# Mutations in a minibinder against EACC1

The starting design was a 79-residue minibinder that lay with its second and third helices against a largely helical surface of effector-associated constant component EACC1, from Streptomycetaceae.

Target sequence: MDVRIRIECTDAAEGNAAELTEAFADWLGEDRAVAAHADIRKVRQPRNDGGMSGDVLSWISLGTSSGFSAAALAYSHLSYRASLPRRVQAATRLVIERGSTRVTIEGGSADDVSRIAQALGAAELAGPAASADPLA

Starting design: SKEEEEKKKIIEKGKKEALKIVKENLGGNPLGEEVASARAELFFSKLLKRDDLSIEEVKEKVELIKKIQSAFIEAIKNQ

In silico complex, binder last:
Amino acid sequence: MDVRIRIECTDAAEGNAAELTEAFADWLGEDRAVAAHADIRKVRQPRNDGGMSGDVLSWISLGTSSGFSAAALAYSHLSYRASLPRRVQAATRLVIERGSTRVTIEGGSADDVSRIAQALGAAELAGPAASADPLA
Amino acid sequence: SKEEEEKKKIIEKGKKEALKIVKENLGGNPLGEEVASARAELFFSKLLKRDDLSIEEVKEKVELIKKIQSAFIEAIKNQ
Repeated sequence: MDVRIRIECTDAAEGNAAELTEAFADWLGEDRAVAAHADIRKVRQPRNDGGMSGDVLSWISLGTSSGFSAAALAYSHLSYRASLPRRVQAATRLVIERGSTRVTIEGGSADDVSRIAQALGAAELAGPAASADPLA
Repeated sequence: SKEEEEKKKIIEKGKKEALKIVKENLGGNPLGEEVASARAELFFSKLLKRDDLSIEEVKEKVELIKKIQSAFIEAIKNQ
């Protein structure tokens, strides 16, 4: 399952959305409850303003595997937001996309955890054809 | 310094309390317990490395993560 994630800012004068998204990708890579069950990739694209700025991070791509928890992702994000200055927390939101579904999360309530889980299909079941390797 | 030692004590106490709350409320849910424990360890490890926060700011961060943890626990129990 591929999921796209980015952080958006509600005020252009506040934090840099691309920088916050990149920092969140790094945070996810350090969160063992997420990183053990997802392939986390930073996706960069040229700026669409015709400038000379070079590539900027556009979103985080998650390739999820068995054991991935949408609740783990939600909680990881809320904890990341808690680590930011209070002004940045108030000026940012998380955008999650999977297929045609798009969810925007602005807070840290139980409803927000549920909304993230719904966006990611919270009933994910491991169904991998795991091969059993003999011990060498 | 004494200020840095005070911050360290607050962080370690907060981490211990958060992990206790996880075990008490999610001990019957191994996946939820793993998620909450991993999150607490990550958050507190990052907080411990910060040297740019006042004692009051450290206390605020500890209380904020506990509030978020409570929201997570509530969401899990209402599933």

Binder helix 2 ran past target Trp27 and Glu30 to Ala33, helix 3 reached target Ala110 and Val113, and both met the target helix carrying Tyr75. All structures and binding changes were computed, not measured. Each mutant was compared with the parent sequence, the best design so far; mutations always refer to the binder.

## Mutant 1

p.Ala38Met replaced a residue packed against target Arg32, and p.Gln79Asn one without steady contact. The mutant ranked far worse and could not be placed reliably. Methionine may have crowded a site suited to a small side chain.

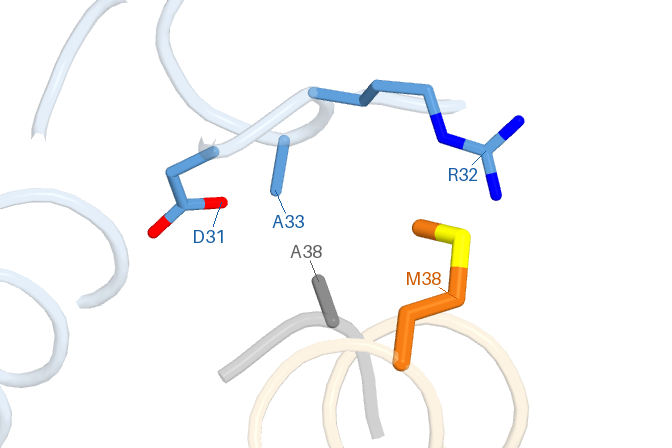
p.Ala38Met near target Asp31, Arg32 and Ala33, with the old side chain gray, the new orange and target residues blue. Only one of the repeated predictions is pictured each time, with dashes for its possible hydrogen bonds; some don't hold up in repeat predictions, and the text doesn't count them.

## Mutant 2

p.Lys61Arg altered a hydrogen-bond donor to the backbone of target Ala82 and Leu84, while p.Phe72Arg removed a ring from target Ala71 and Tyr75. Predicted binding was far weaker. No dependable pose emerged, perhaps because a charge entered a nonpolar patch.

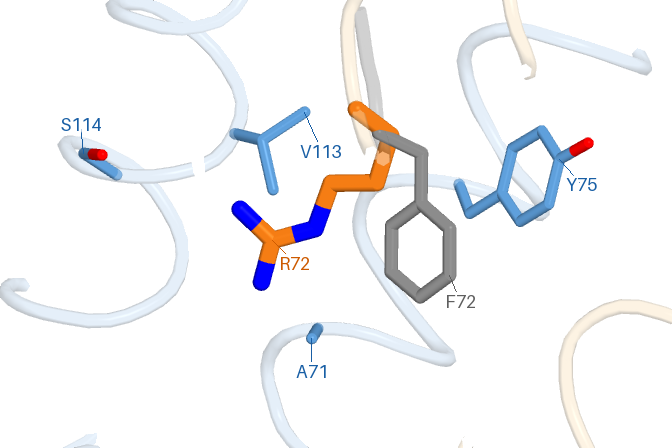
p.Phe72Arg, overlaid on the parent pose, near target Ala71 and Tyr75.

## Mutant 3

p.Ile68Leu and p.Phe72Leu changed two neighbors of target Tyr75, which also touched target Leu78 and Ala71, respectively. The pair ranked worse, with an uncertain pose. Both sites stayed hydrophobic, suggesting that shape mattered too.

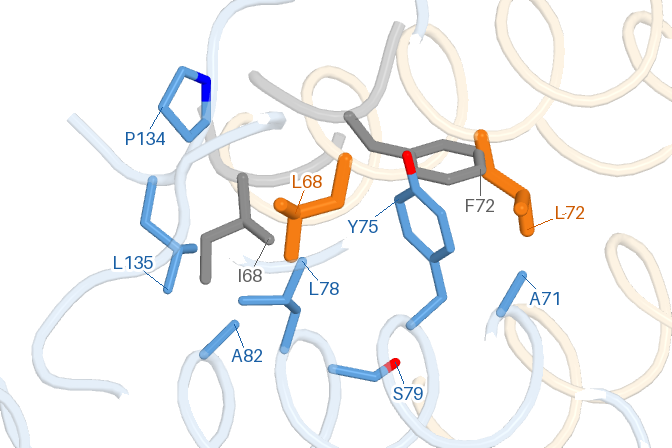
p.Ile68Leu and p.Phe72Leu near target Ala71, Tyr75 and Leu78.

## Mutant 4

p.Leu42Val shortened a side chain resting on target Trp27, Glu30 and Asp31; p.Lys61Phe replaced the donor to the target backbone. The mutant was predicted to bind far more weakly. Its placement was unreliable, but phenylalanine's side chain could not have supplied lysine's hydrogen bonds.

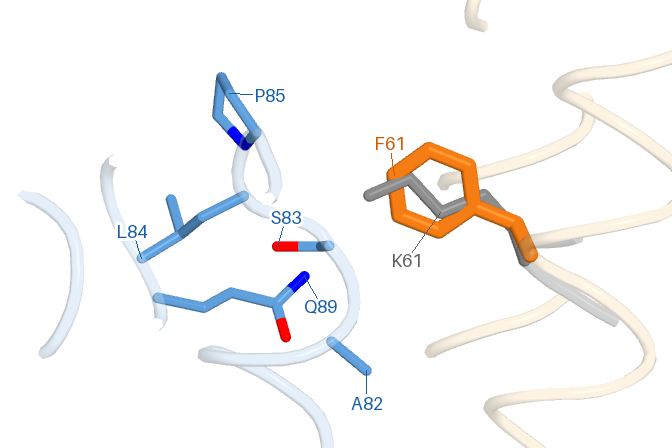
p.Lys61Phe, overlaid on the parent pose, near target Ala82 and Leu84.

## Mutant 5

p.Lys61Glu reversed that donor's charge, and p.Leu64Lys replaced a contact with target Ala82. The ranking was far worse, and the pose unresolved. A carboxylate would probably have been unfavorable facing backbone carbonyl oxygens.

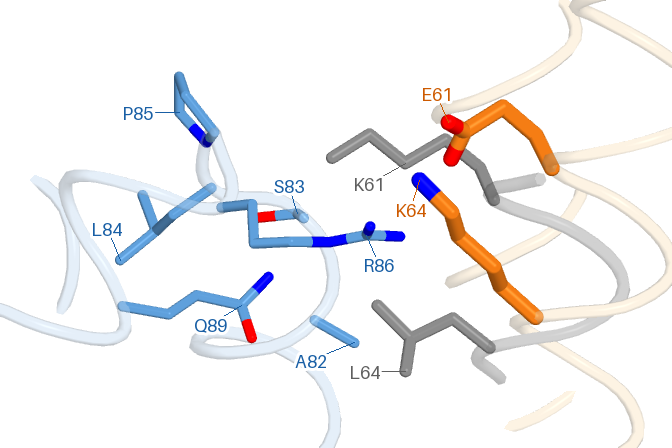
p.Lys61Glu and p.Leu64Lys near target Ala82, Leu84 and Gln89.

## Mutant 6

p.Glu34Tyr, at a position without steady contact, accompanied p.Phe72Leu, beside target Ala71 and Tyr75. This mutant ranked worse. Tyr34 reached target Arg32, but the pose shifted: Leu72 kept only target Tyr75, which binder Ile68 lost and binder Ala75 gained. Leucine may have filled the ring's space poorly.

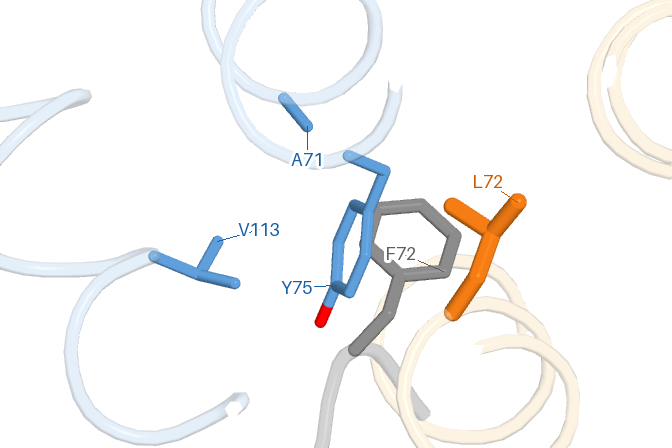
p.Phe72Leu near target Ala71, Tyr75 and Val113.

## Mutant 7

p.Arg39Met removed a salt bridge to target Asp31 and hydrogen bonds to the backbone of target Ala72 and Tyr75. p.Phe43Trp enlarged a ring lying on target Ser79, Ala82 and Ser83. Binding was predicted to be far weaker, with no credible pose. Lost polar bonding or added bulk could have been responsible.

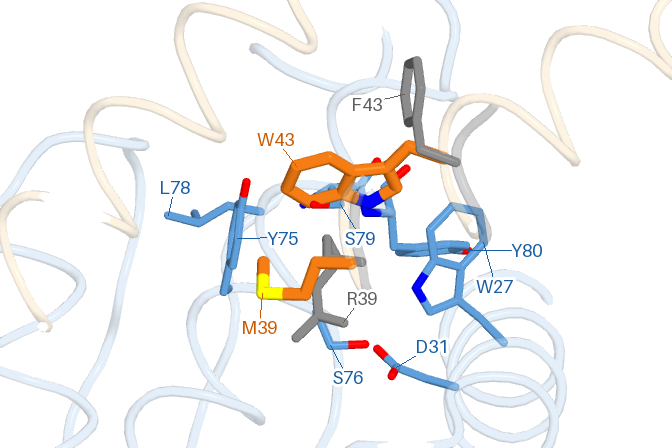
p.Arg39Met and p.Phe43Trp, overlaid on the parent pose, near target Trp27, Asp31 and Ser79.

## Mutant 8

p.Phe43Tyr added a hydroxyl to the same ring, and p.Gln69Asn shortened a neighbor of target Tyr75. The mutant ranked far worse. Its pose was uncertain, though the cost of such conservative changes suggested a close fit at one or both sites.

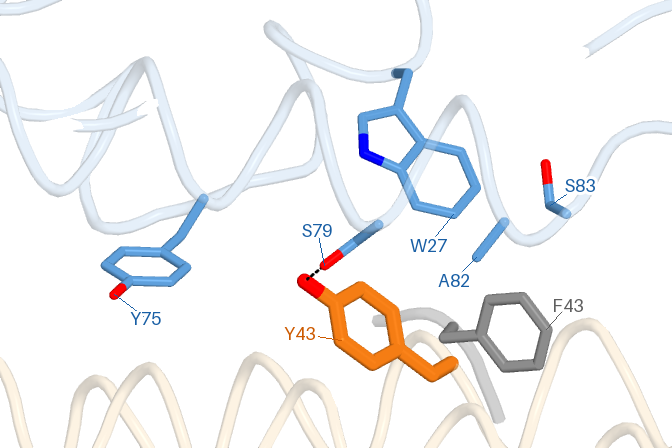
p.Phe43Tyr near target Trp27, Ser79 and Ala82.

## Mutant 9

p.Arg39Gln and p.Phe43Arg replaced the partner of target Asp31 and the ring on target Ser79, Ala82 and Ser83. Weaker binding was predicted. Gln39 hydrogen-bonded to target Asp31 and Ser79, while Arg43 touched target Trp27 and Ser79. Binder Arg50 and Lys61 lost their bonds to the backbone of target Ser83 and Ala82, respectively, so the ring may have helped seat that region.

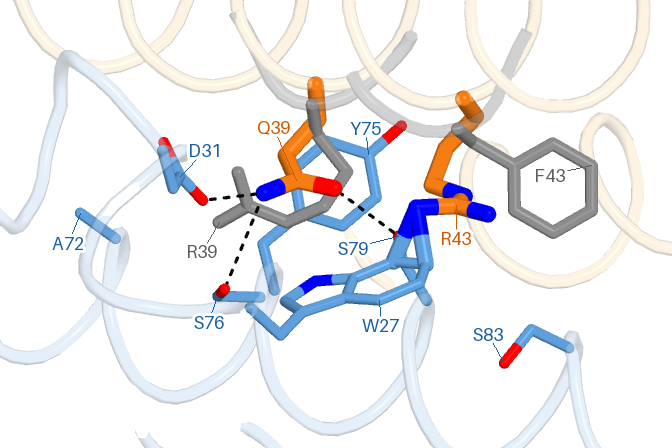
p.Arg39Gln and p.Phe43Arg near target Trp27, Asp31 and Ser79.

## Mutant 10

p.Arg39Leu, p.Phe43Leu, p.Ile68Phe and p.Gln69Leu together changed the residues gripping the target helix from Ala72 to Ser83. The combination ranked far worse. No trustworthy pose remained, and the cause could not be assigned.

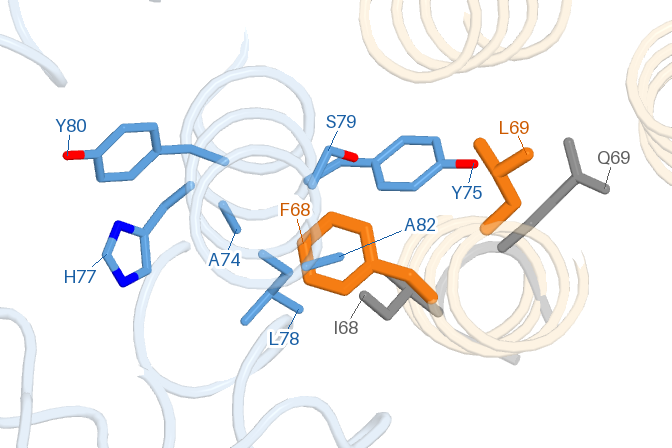
p.Ile68Phe and p.Gln69Leu, overlaid on the parent pose, near target Tyr75 and Leu78.

## Mutant 11

p.Leu64Phe enlarged the contact with target Ala82, and p.Glu74Asp shortened a residue grazing target Ala110. The mutant was predicted to bind more weakly. Its placement was doubtful; a rigid ring may have fitted badly at position 64.

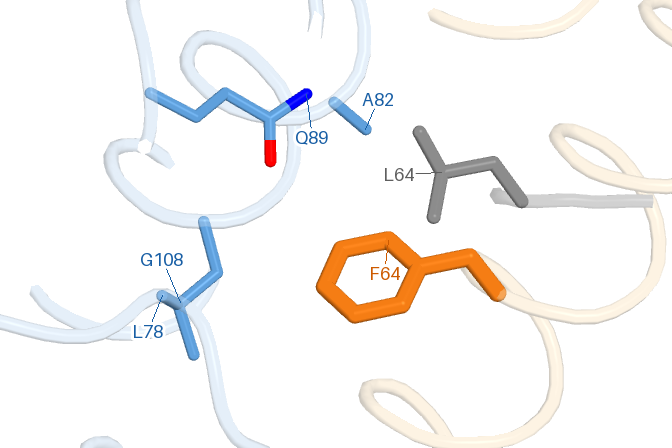
p.Leu64Phe near target Leu78, Ala82 and Gln89.

## Mutant 12

p.Lys15Glu lay in helix 1, without steady contact, whereas p.Arg39Thr replaced the arginine bonded to target Asp31, Ala72 and Tyr75. Predicted binding was far tighter, and this became the parent sequence. Thr39 hydrogen-bonded to target Asp31 and packed against target Tyr75; Glu15 still made no steady contact. A compact polar residue may have fitted more easily, although the contacts alone did not explain the gain.

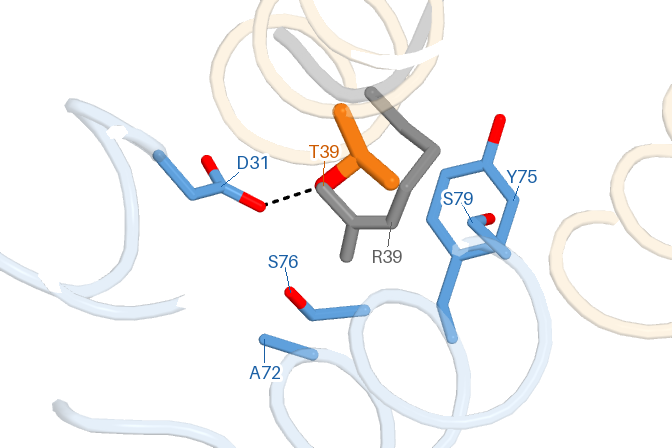
p.Arg39Thr near target Asp31, Tyr75 and Ser79.

## Mutant 13

p.Lys46Gly removed packing on target Trp27 and a salt bridge to target Glu30, while p.Gln69Ile altered a contact with target Tyr75. The mutant ranked far worse and had no reliable pose. Glycine may also have loosened helix 2.

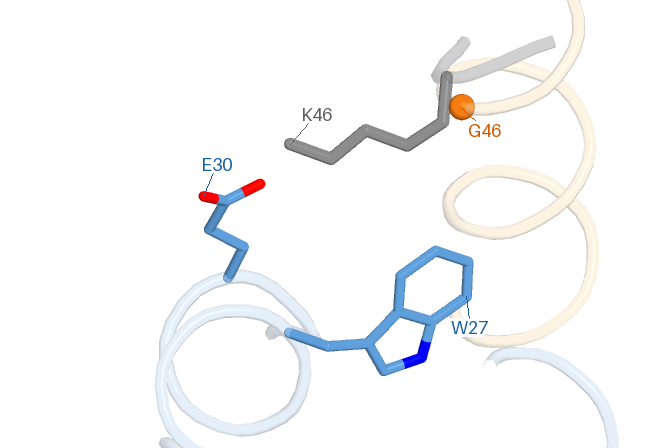
p.Lys46Gly, overlaid on the parent pose, near target Trp27 and Glu30.

## Mutant 14

p.Ala36Gly and p.Ala75Phe changed alanines that only brushed target Tyr75 and Val113, respectively. The mutant was predicted to bind more tightly, and both mutations were retained. Gly36 remained marginal, but Phe75 spread over target Ala71, Val113, Ser114 and Ala117, probably covering nonpolar surface that alanine had left open.

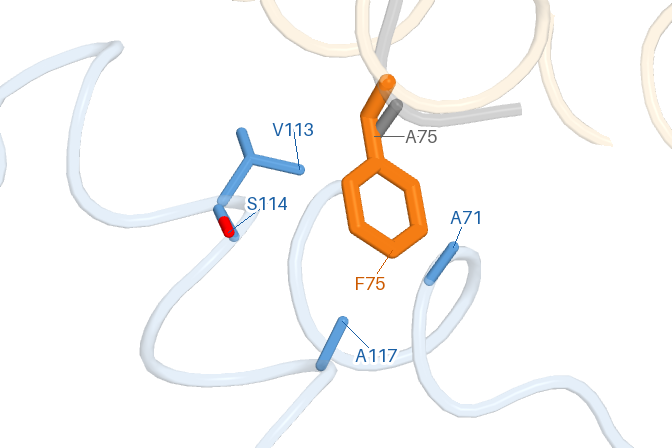
p.Ala75Phe near target Ala71, Val113, Ser114 and Ala117.

## Mutant 15

p.Ser37Ile, p.Leu64Gln and p.Ile65His replaced residues that grazed target Arg32, packed on target Ala82 and packed on target Ser79, respectively. p.Ile68Val trimmed a contact with target Tyr75, Leu78 and Ala110. The set ranked better and became the parent sequence. Gln64 hydrogen-bonded to target Gln89 and His65 to target Tyr75; Val68 kept target Tyr75 and Leu78, and Ile37 stayed peripheral. The new hydrogen bonds plausibly helped, though no mutation was tested alone.

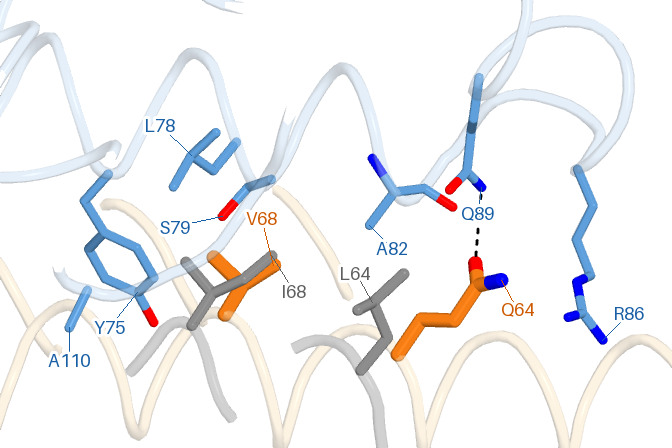
p.Ile68Val and p.Leu64Gln near target Tyr75, Leu78 and Gln89.

## Mutant 16

p.Leu42Pro replaced the contact with target Trp27, Glu30 and Asp31, and p.Phe75Leu the ring on the target Val113 patch. The ranking was worse. Pro42 scarcely reached its partners, and Leu75 lost target Ser114 and Ala117. Reduced packing, and possibly helix strain from proline, offered an explanation.

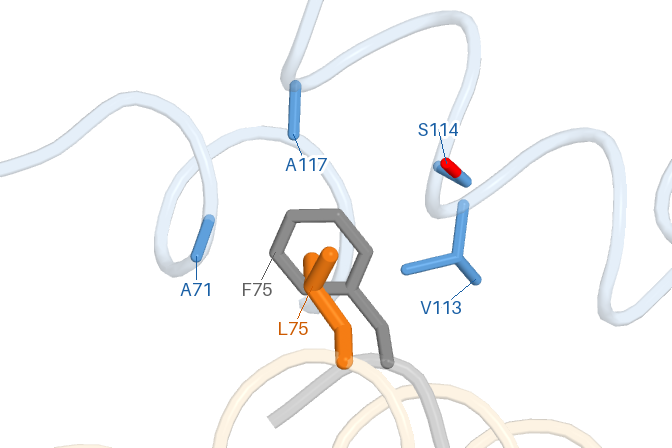
p.Phe75Leu near target Ala71, Val113, Ser114 and Ala117.

## Mutant 17

p.Lys46Glu reversed the charge paired with target Glu30, and p.Phe72Trp enlarged the ring on target Ala71 and Tyr75. Predicted binding was essentially unchanged, and the parent sequence stayed. Glu46 kept target Trp27 without the salt bridge, Trp72 added target Val113, and binder Arg50 and His65 lost their hydrogen bonds. Gains and losses may have cancelled.

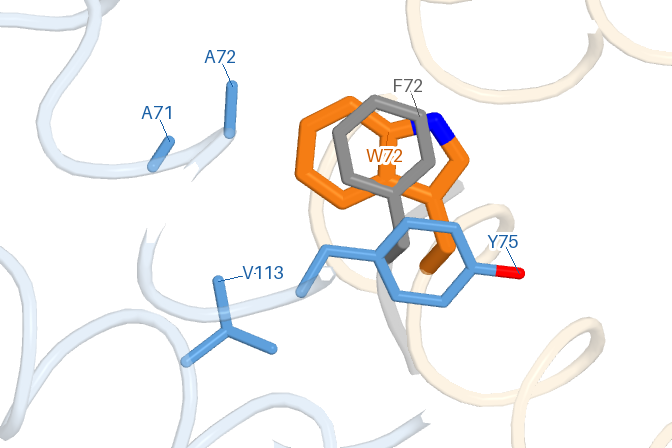
p.Phe72Trp near target Ala71, Tyr75 and Val113.

## Mutant 18

p.Arg50Asp and p.Gln64Arg replaced hydrogen-bond partners of the target's Ser83 backbone and Gln89, while p.Val68Arg and p.Phe72Leu altered packing around target Tyr75. The mutant was predicted to bind far more weakly, without a dependable pose. A long, charged residue against target Leu78 was one possible cause.

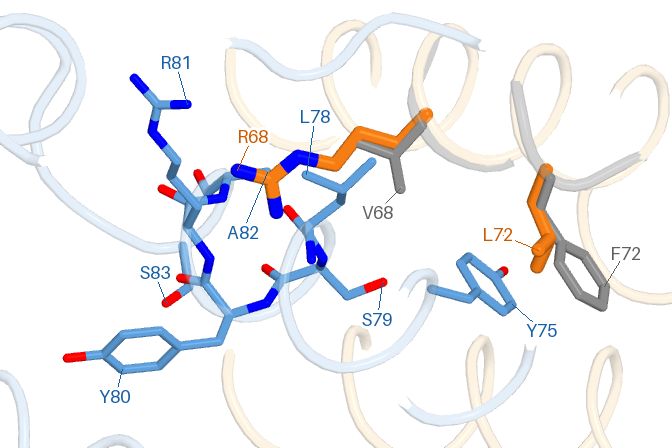
p.Val68Arg and p.Phe72Leu, overlaid on the parent pose, near target Tyr75 and Leu78.

## Mutant 19

p.Glu41Tyr and p.Lys46Ile removed salt bridges to target Arg32 and Glu30, p.Lys61Val the bonds to the target backbone, and p.Phe75Ser the ring on the target Val113 patch. The mutant ranked far worse. Tyr41 made no steady contact, Val61 almost none, and Ile46 and Ser75 kept only target Trp27 and Val113, respectively. The losses probably accumulated.

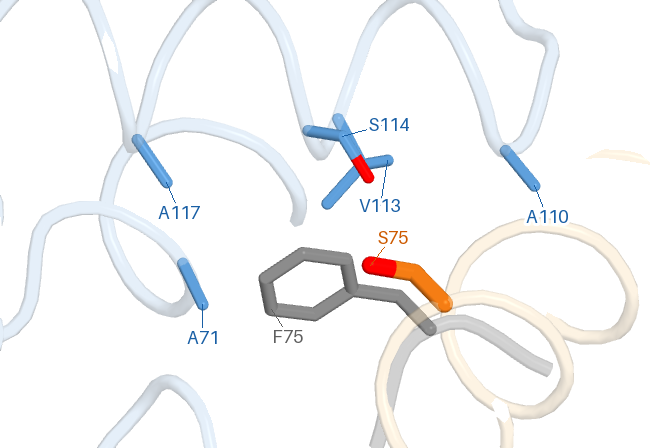
p.Phe75Ser near target Ala71, Val113 and Ala117.

## Final design and target preferences

The best design was mutant 15, which also carried the mutations of mutants 12 and 14. It ranked far better than the start and had a confidently predicted interface.

Final sequence: SKEEEEKKKIIEKGEKEALKIVKENLGGNPLGEEVGIATAELFFSKLLKRDDLSIEEVKEKVEQHKKVQSAFIEFIKNQ

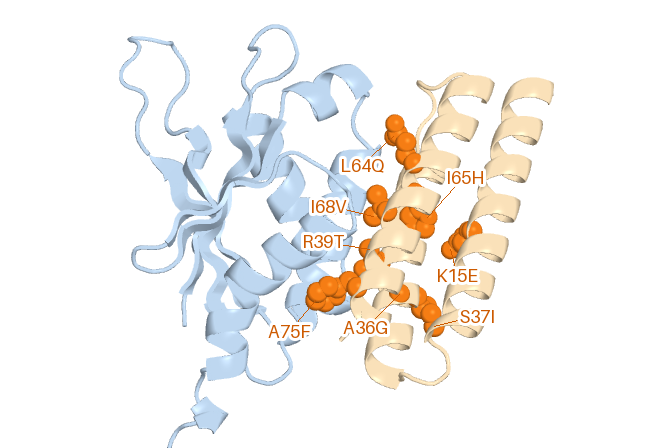
The final complex, with the target pale blue, the binder pale orange and side chains differing from the start as orange spheres.

Because mutations always came in groups, preferences at single positions were inferred. The predictions favored a hydrophobic core: binder Leu42 and Phe43 near target Trp27, a compact Val68 and an aromatic residue at 72 against target Tyr75, and Phe75 over target Val113. Beside this core they favored a small Ala38 and neutral hydrogen-bonding residues, with binder Thr39, Gln64 and His65 facing target Asp31, Gln89 and Tyr75.

At the rim, binder Arg50 and Lys61 bonded to the target backbone, and binder Glu41, Lys46 and Glu60 paired with target Arg32, Glu30 and Arg86, although the Lys46 bridge appeared replaceable. The predictions argued against replacing binder Phe43, Lys61 or Gln69, shrinking the rings at 72 and 75, putting charge or bulk at 64 and 68, and introducing proline at 42 or glycine at 46.